Designing a nanobody against a bacterial transposase family protein

The target was a bacterial transposase family protein, or possibly one domain of it. The site was a surface of strands and loops, where hydrophobic side chains lay among arginines.

Target sequence: MGTRLPRHLVDYARFELDVGVRCARCDRLAVFDPADVLKHFTAKRWPTTIPLTPEPFRCRCGSREVRTVAVPVVLRPQPLPAPRLLLTPIYTQEPRR

Starting nanobody: QVQLVESGGGLVQAGGSLRLSCAVSGRTSSIFAVGWFRQAPGKEREFVATIRWGGSGTLYADSVKGRFTISRDTAKNMVFLQMNSLKIEDTALYYCAVLGYGPNVRPEAEEQYAYWGQGTQVTVSS

Structure prediction before any mutation:
């Protein structure tokens, strides 16, 4: 059997994955704790199946064209930031071409 | 699409330091992470360290944690492996490799890395 694929938000925590949101326009990556994403989507009554609705995710560059990607939990920066407001990324990546 | 060139290998005494470089070129927008692997004679290739292409997330093998530091120069598309407190068992051919995005990415799994350099030899003598 190959690598398991997440089909629902709950799979992210089970597979030790964070929810990454990658901008199609500028390639910025924002990484979220899947528990925070799950709480937010449940409160909004949005589907928790993958792919997630892009509604809460907007890139700082102004684009709404974002995609959900998986980011292994083992790559979190240490130490983690202090407790956050609801649906705030735990870190971001600013790619340069 | 992505090309990797390692440099900086050589002969060094135990306890010494060495810095490896990995020059990355090509379509870098596809890169999730860059990792270092090593293969000693007669052994399987093993994971050493990886860094997110954005530069903040890192992972180290237990055998090198605290001694090796992976880093990236964003402006030059370079990834570095600073190796301190070198031991004889660190002797190996060191490879850098590129990991792309995927639905369940495992940075320590060498089979997930798509592009590889040719390697640079590190030899640690007593």
């Amino acid at each position: 059997m190959g690598t398991r694929l997440p089909r629902h938000l709950v799979d992210y925590a089970r597979f030790e994955l964070d929810v990454g949101v990658r901008c199609a326009r500028c390639d910025r990556l924002a990484v979220f704790d899947p528990a925070d994403v799950l709480k937010h989507f449940t409160a909004k009554r949005w589907p928790t199946t993958i792919p997630l609705t892009p509604e809460p995710f907007r890139c700082r560059c102004g684009s709404r064209e974002v995609r959900t990607v998986a980011v292994p939990v083992v790559l979190r920066p240490q130490p983690l930031p202090a407790p956050r407001l609801l649906l705030t990324p735990i870190y971001t990546q600013e790619p340069r071409r | 699409q992505v090309q990797l060139v390692e440099s900086g290998g050589g002969l060094v005494q135990a306890g010494g330091s060495l810095r490896l470089s990995c020059a990355v070129s090509g379509r870098t927008s596809s890169i999730f992470a860059v990792g270092w692997f090593r293969q000693a004679p007669g052994k399987e290739r093993e994971f050493v360290a990886t860094i997110r292409w954005g530069g903040s997330g890192t992972l180290y093998a237990d055998s090198v944690k605290g001694r090796f530091t992976i880093s990236r120069d964003t402006a030059k598309n370079m990834v570095f492996l600073q190796m301190n407190s070198l031991k004889i068992e660190d002797t190996a051919l060191y490879y850098c490799a590129v990991l792309g995005y995927g639905p369940n990415v495992r940075p320590e799994a060498e089979e997930q890395y798509a592009y590889w350099g040719q390697g640079t030899q590190v030899t640690v003598s007593s």

Residues are numbered sequentially along each chain, not by an antibody scheme. Every structure and binding effect here was computed, and none was measured.

At the start, the nanobody's CDR1 rested F32 on target V71, P72 and L75, and CDR2 placed R52 on target L75 and L59 on target V74. CDR3 ran from target R22 and V69, under Y101, past target L5, under P103, to target P72, V74 and L75, under P107. Each round mutated the parent, meaning the best design so far.

1. G54S/L99I greatly reduced predicted binding, and the parent stayed. Binder G54 had only grazed target Q93, and binder L99 had no steady contact. The variant had no reliable pose, and such sparse contacts did not explain the loss.

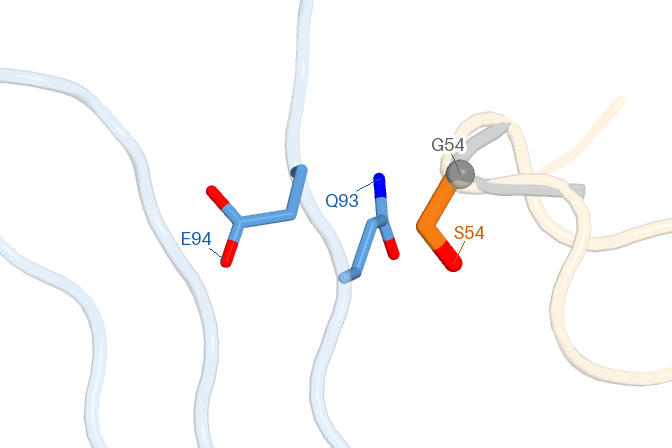
G54S near target Q93 and E94, overlaid on the parent's pose, with the old side chain gray, the new one orange and target residues blue. In every panel, a dashed line is a polar contact in that particular model; some don't hold up in repeat predictions, and the text doesn't count them.

2. G57K/P103N/V105I was predicted to bind far more weakly and was dropped. Binder G57 had brushed target L75, while P103 and V105 had rested on target L5 and P72. No dependable pose emerged. Losing proline's rigidity may have unsettled CDR3, though no mutation was tested alone.

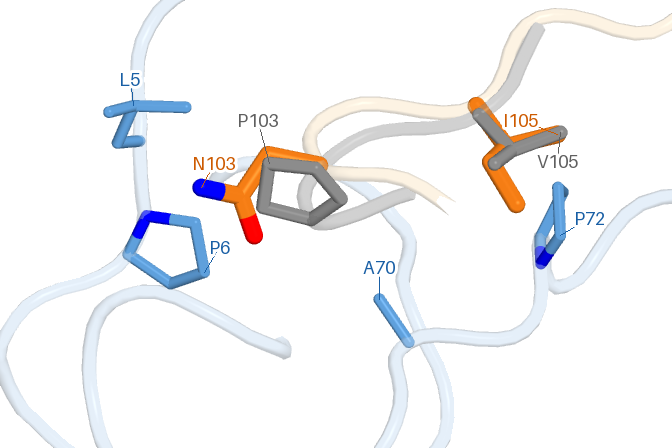
P103N/V105I overlaid on the parent's pose, with target L5, P6, A70 and P72.

3. S29N/T58F/N104L improved predicted binding and became the parent. Binder position 29 traded a backbone hydrogen bond to target R22 for a bond to target D27, while F58, like the threonine before it, only skimmed target V74 and L75. Binder N104 had touched target T3 and L17 and bonded to the R4 backbone; leucine instead lay against target L5, L17 and A70, a plausible hydrophobic match. The credit belonged to the set.

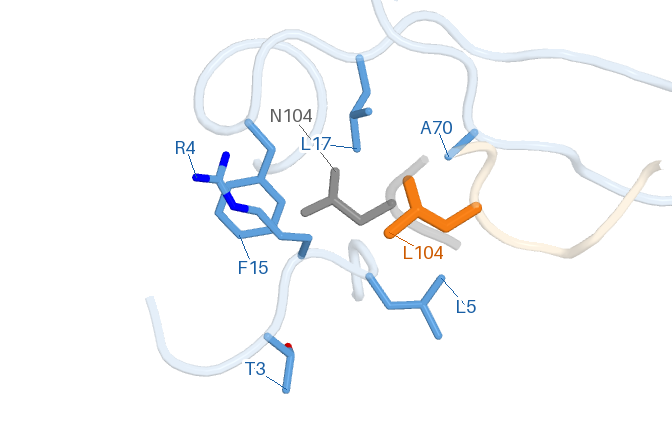
N104L with target T3, R4, L5, L17 and A70.

4. L59A/L104A/V105Y had a strongly negative predicted effect and was discarded. The binder's leucines had covered target V74, L5, L17 and A70, and V105 had met target P72 and paired backbones with A70. The variant could not be placed confidently. Alanines probably left gaps, and tyrosine may have been too bulky.

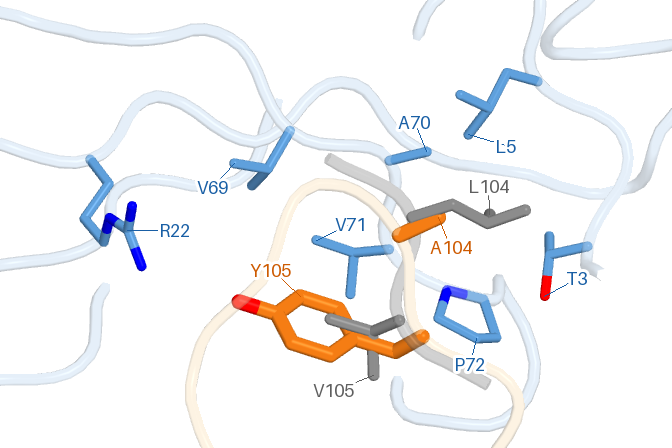
V105Y/L104A with target L5, V69, A70, V71 and P72.

5. With G54T/Y101G, predicted binding was sharply reduced, so the parent stood. Binder Y101 had spread over target R22, L29 and V69 and hydrogen-bonded to Q93, whereas glycine hardly reached R22. Binder position 54 stayed marginal, and N29 lost its bond to target D27. Removing the aromatic ring was the likeliest cause.

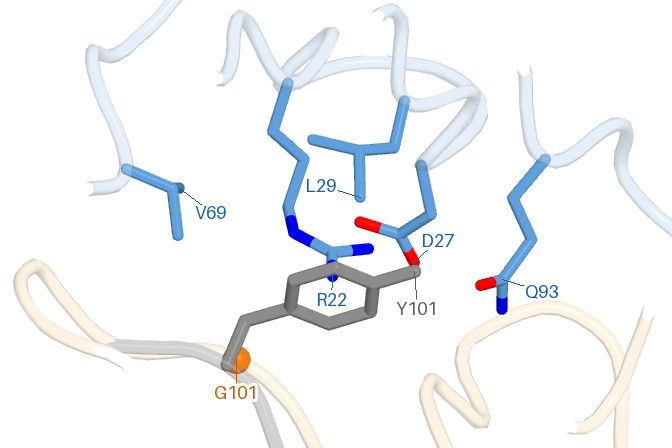
Y101G with target R22, D27, L29, V69 and Q93.

6. R52N/G55Y left predicted binding essentially unchanged and was not kept. Binder R52 had leaned on target Y91 and bonded to Q93, contacts that asparagine largely gave up. Where G55 had made little contact, tyrosine lay against target P77, Y91 and Q93 and bonded to Y91. Gain and loss may have canceled.

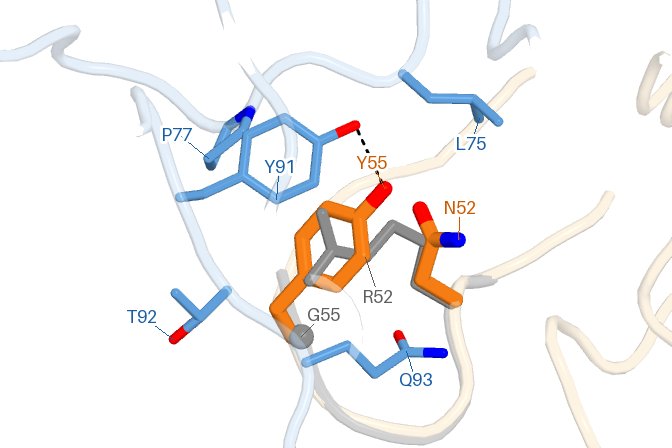
G55Y/R52N with target L75, P77, Y91 and Q93.

7. R52L/L104N was predicted to bind more tightly and became the parent. The pose shifted, and binder position 52 left target Y91 and Q93 for target L29 and L75, nonpolar partners suited to leucine. The restored binder N104 gave up leucine's packing and regained its bond to the target R4 backbone. Binder G54 now paired backbones with target L29, and binder N29 switched from target D27 to R22. Neither mutation could be credited alone.

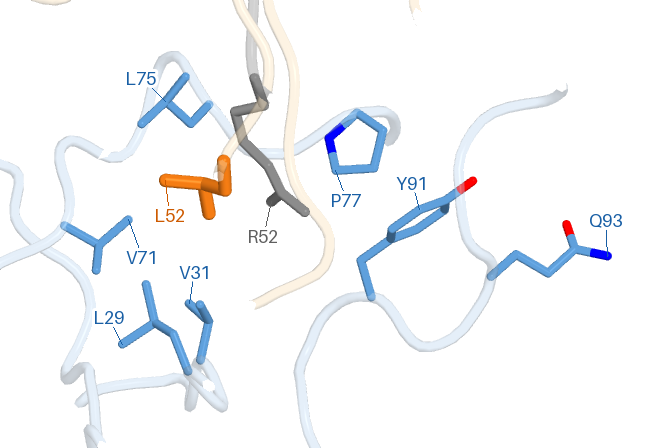
R52L with target L29, V71, L75, Y91 and Q93.

8. T50I/L52F reduced predicted binding heavily and was set aside. Binder T50 had scarcely met target L75, while L52 had sat against target L29 and L75. No trustworthy pose remained, perhaps because the larger side chains crowded this patch.

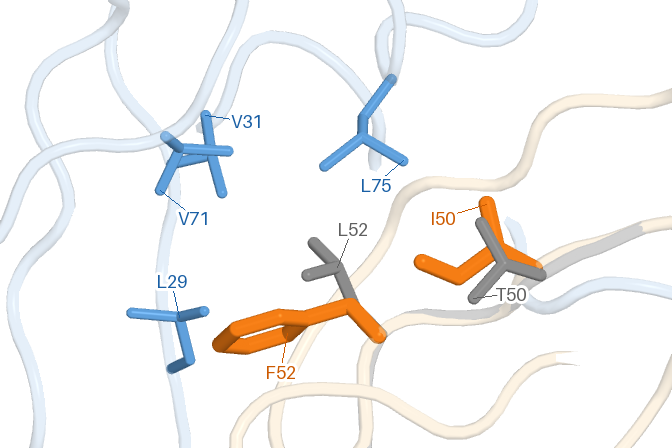
L52F/T50I overlaid on the parent's pose, with target L29, V31, V71 and L75.

9. For S30G/I51L/N104F, the predicted effect was strongly negative, and the parent was retained. Binder positions 30 and 51 had little or no contact before or after. Binder F104 settled on target L5 and L17 at the expense of the bond to R4, and in the shifted pose binder N29 lost its bond to target R22. The new packing apparently did not make up for these losses.

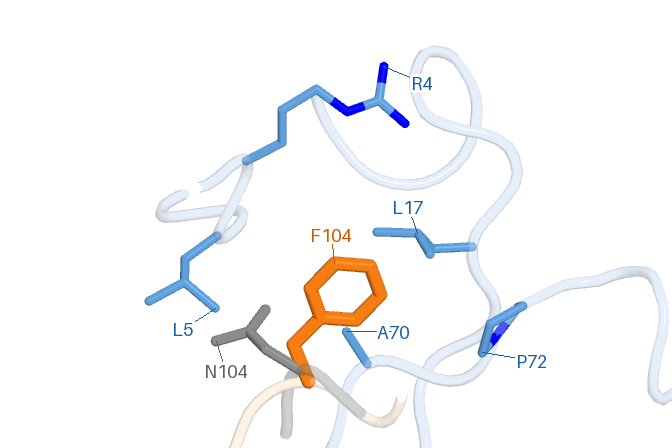
N104F with target R4, L5, L17 and A70, the old binder overlaid on the new pose.

10. F32I/P103E was predicted to bind much more weakly and was not adopted. Binder F32 had spanned target L29, V71, P72 and L75, but in the shifted pose isoleucine reached only V69. Binder E103 left target L5, touched F15, and formed a salt bridge and backbone bond with R4. Even that attractive charge pair seemed unable to offset the lost packing.

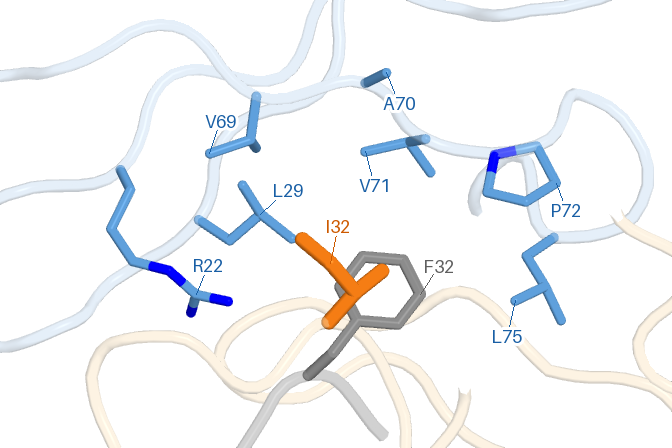
F32I with target L29, V69, V71, P72 and L75.

11. N29Y/Q112I brought a large reduction in predicted binding, leaving the parent in place. Binder N29 had bonded through its backbone to target R22, while Q112 had no lasting contact. The variant's pose was uncertain; a bulky ring at position 29 may have disturbed CDR1.

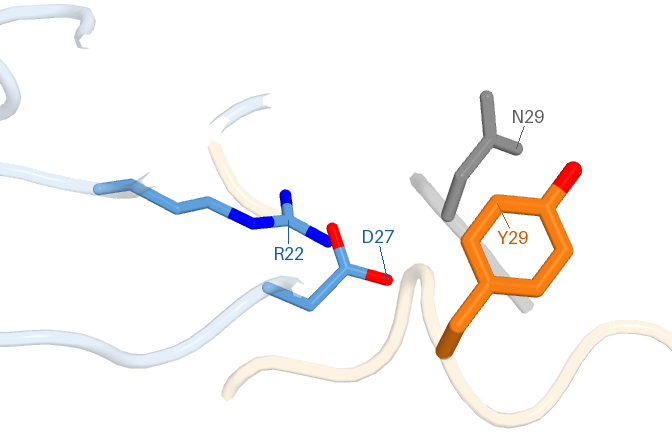
N29Y with target R22 and D27.

12. G54S/F58A reduced predicted binding and was dropped. Binder S54 lost glycine's backbone bond with target L29, and L52 also came off that residue. Binder A58 kept the backbone bond with target L75 but lost phenylalanine's contact with P77. Either the missing ring or the loss of glycine's backbone freedom could have been responsible.

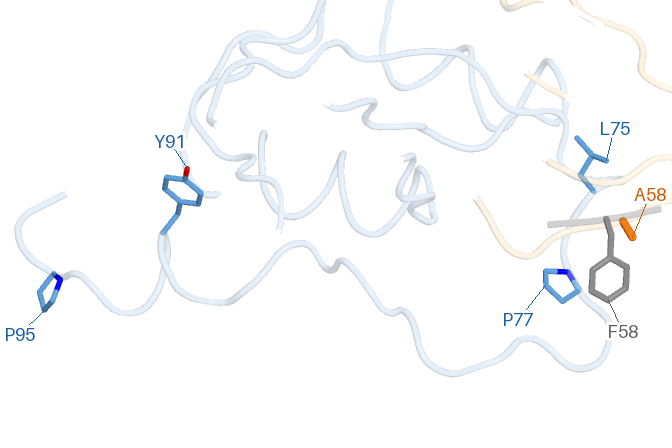
F58A with target L75, P77, Y91 and P95.

13. The predicted effect of G102T/P107G was strongly negative, and the parent carried on. Binder G102 had grazed target A70, and P107 had covered target P72, V74 and L75. No reliable pose was found. Moving the glycine and removing the proline may have both reshaped CDR3 and stripped away packing.

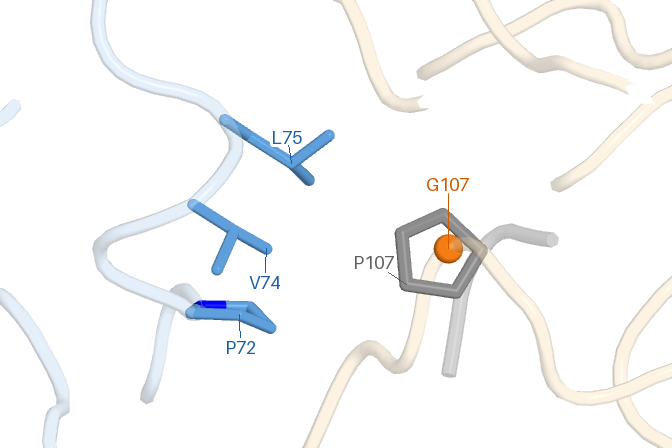
P107G with target P72, V74 and L75.

14. G54L/N104S was predicted to bind far more weakly and was discarded. Binder G54 and N104 had bonded to the backbones of target L29 and R4, respectively, and the variant lacked a dependable pose. Every replacement of G54 had accompanied a predicted loss, suggesting a need for glycine, although none came alone.

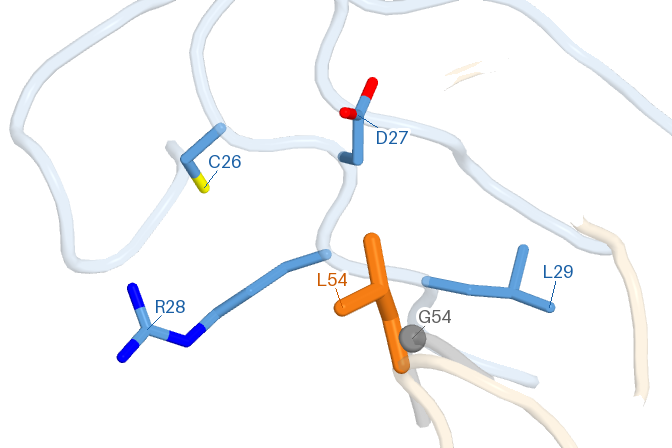
G54L overlaid on the parent's pose, with target C26, D27, R28 and L29.

15. L59G/Y101D/P107M greatly reduced predicted binding and was not kept. These binder positions had supplied packing against target R22, V69, P72, V74 and L75, and the variant could not be placed with confidence. Aspartate might have seemed a natural partner for target R22, but it offered no ring to cover V69.

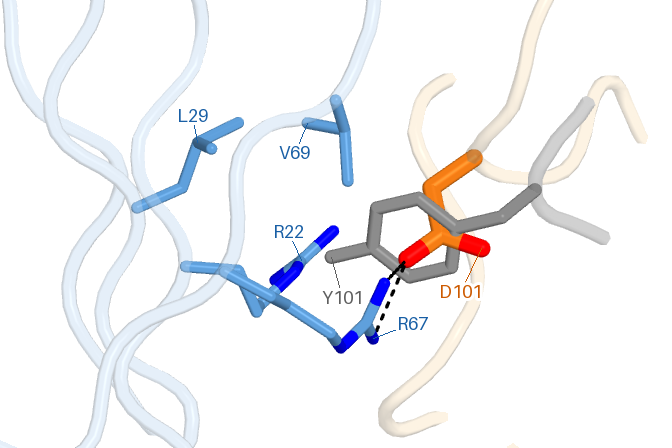
Y101D with target R22, L29, R67 and V69.

16. With N29E/G57L/G102F, predicted binding was again much reduced, and the parent remained. Binder N29 had bonded to target R22, G57 had brushed target L75 and Y91, and G102 had brushed target A70. The pose became uncertain, possibly because the glycine positions had no room for large side chains.

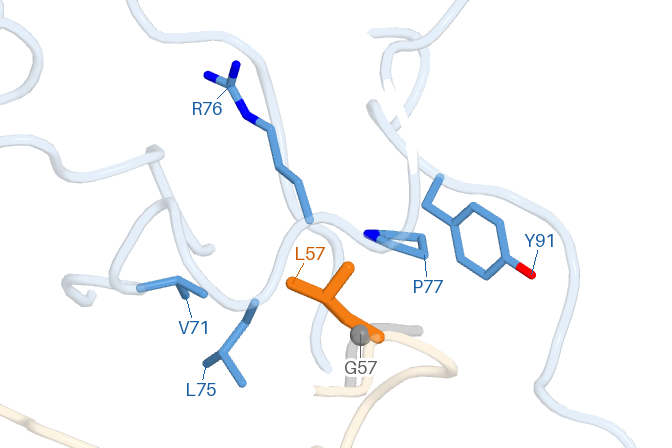
G57L overlaid on the parent's pose, with target L75, R76, P77 and Y91.

17. G55S/Y101F improved predicted binding and became the parent. Binder G55 had hardly touched target L29, whereas serine rested on it and hydrogen-bonded to its backbone. Binder F101 kept tyrosine's contacts with target R22 and V69 and added R67, so the hydroxyl appeared dispensable. The pose shifted, with binder T28 bonding to target D27 and binder N29 to the target C23 backbone, while binder F58 lost its bond with target L75. The mutations' separate shares were unknown.

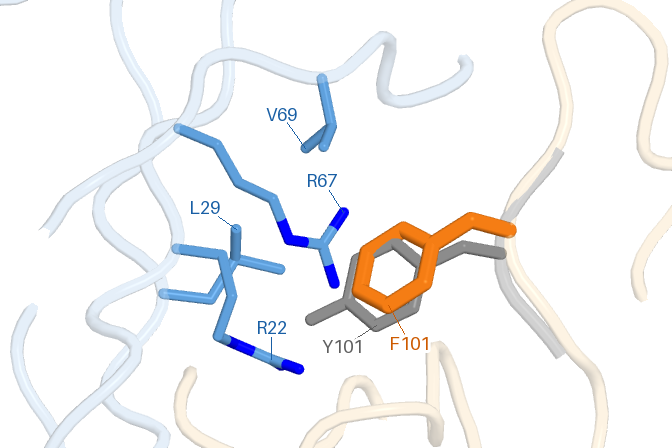
Y101F with target R22, L29, R67 and V69.

18. F32W/G57L/F58Y had a strongly negative predicted effect and was set aside. Binder F32 had sat on target V71, P72 and L75, while G57 and F58 had only skimmed the target around L75. No reliable pose emerged, perhaps because each replacement added bulk near the same patch.

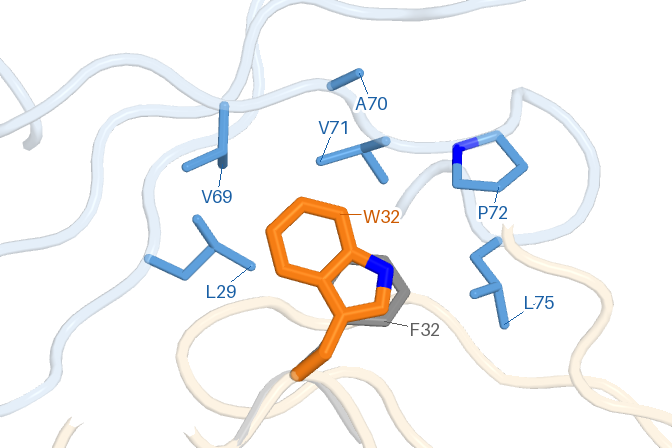
F32W overlaid on the parent's pose, with target L29, V71, P72 and L75.

The best design came from round 17 and carried S29N/R52L/G55S/T58F/Y101F. It was predicted to bind far more tightly than the start, with a confidently modelled interface.

Final nanobody: QVQLVESGGGLVQAGGSLRLSCAVSGRTNSIFAVGWFRQAPGKEREFVATILWGSSGFLYADSVKGRFTISRDTAKNMVFLQMNSLKIEDTALYYCAVLGFGPNVRPEAEEQYAYWGQGTQVTVSS

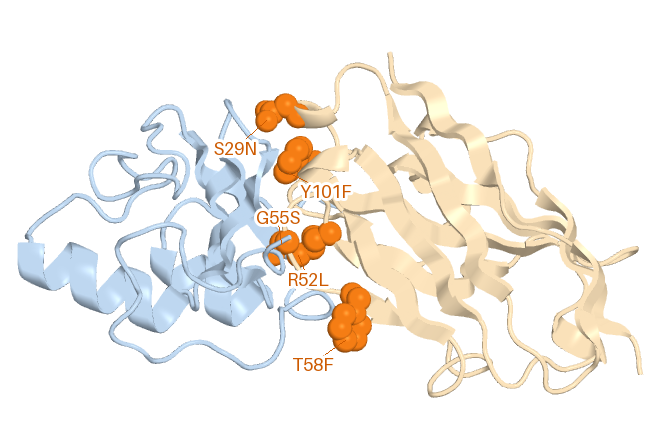
The final complex, with the target pale blue, the binder pale orange and side chains that differ from the start as orange spheres.

So what did this target want? The predictions favored well-fitted nonpolar side chains on the patch formed by target L29, V71, P72, V74 and L75, supplied by binder F32, L52, L59, V105 and P107. They also favored an aromatic ring at binder position 101, over target R22, R67 and V69, and proline at 103, against target L5.

Around that packing, they favored compact hydrogen-bonding residues: binder T28 and N29 toward target D27, with N29 also reaching R22 and C23, and binder G54 and S55 along the backbone of target L29. Binder W53 added bonds to target R22 and D27. At binder position 104, asparagine bonded to the target R4 backbone, though leucine also appeared in an improved design.

The predictions disfavored replacing binder glycines 54, 57 and 102 or prolines 103 and 107, removing the ring at 101, and substituting F32 or enlarging L52. Because mutations always came in groups, these preferences remained inferences about combinations.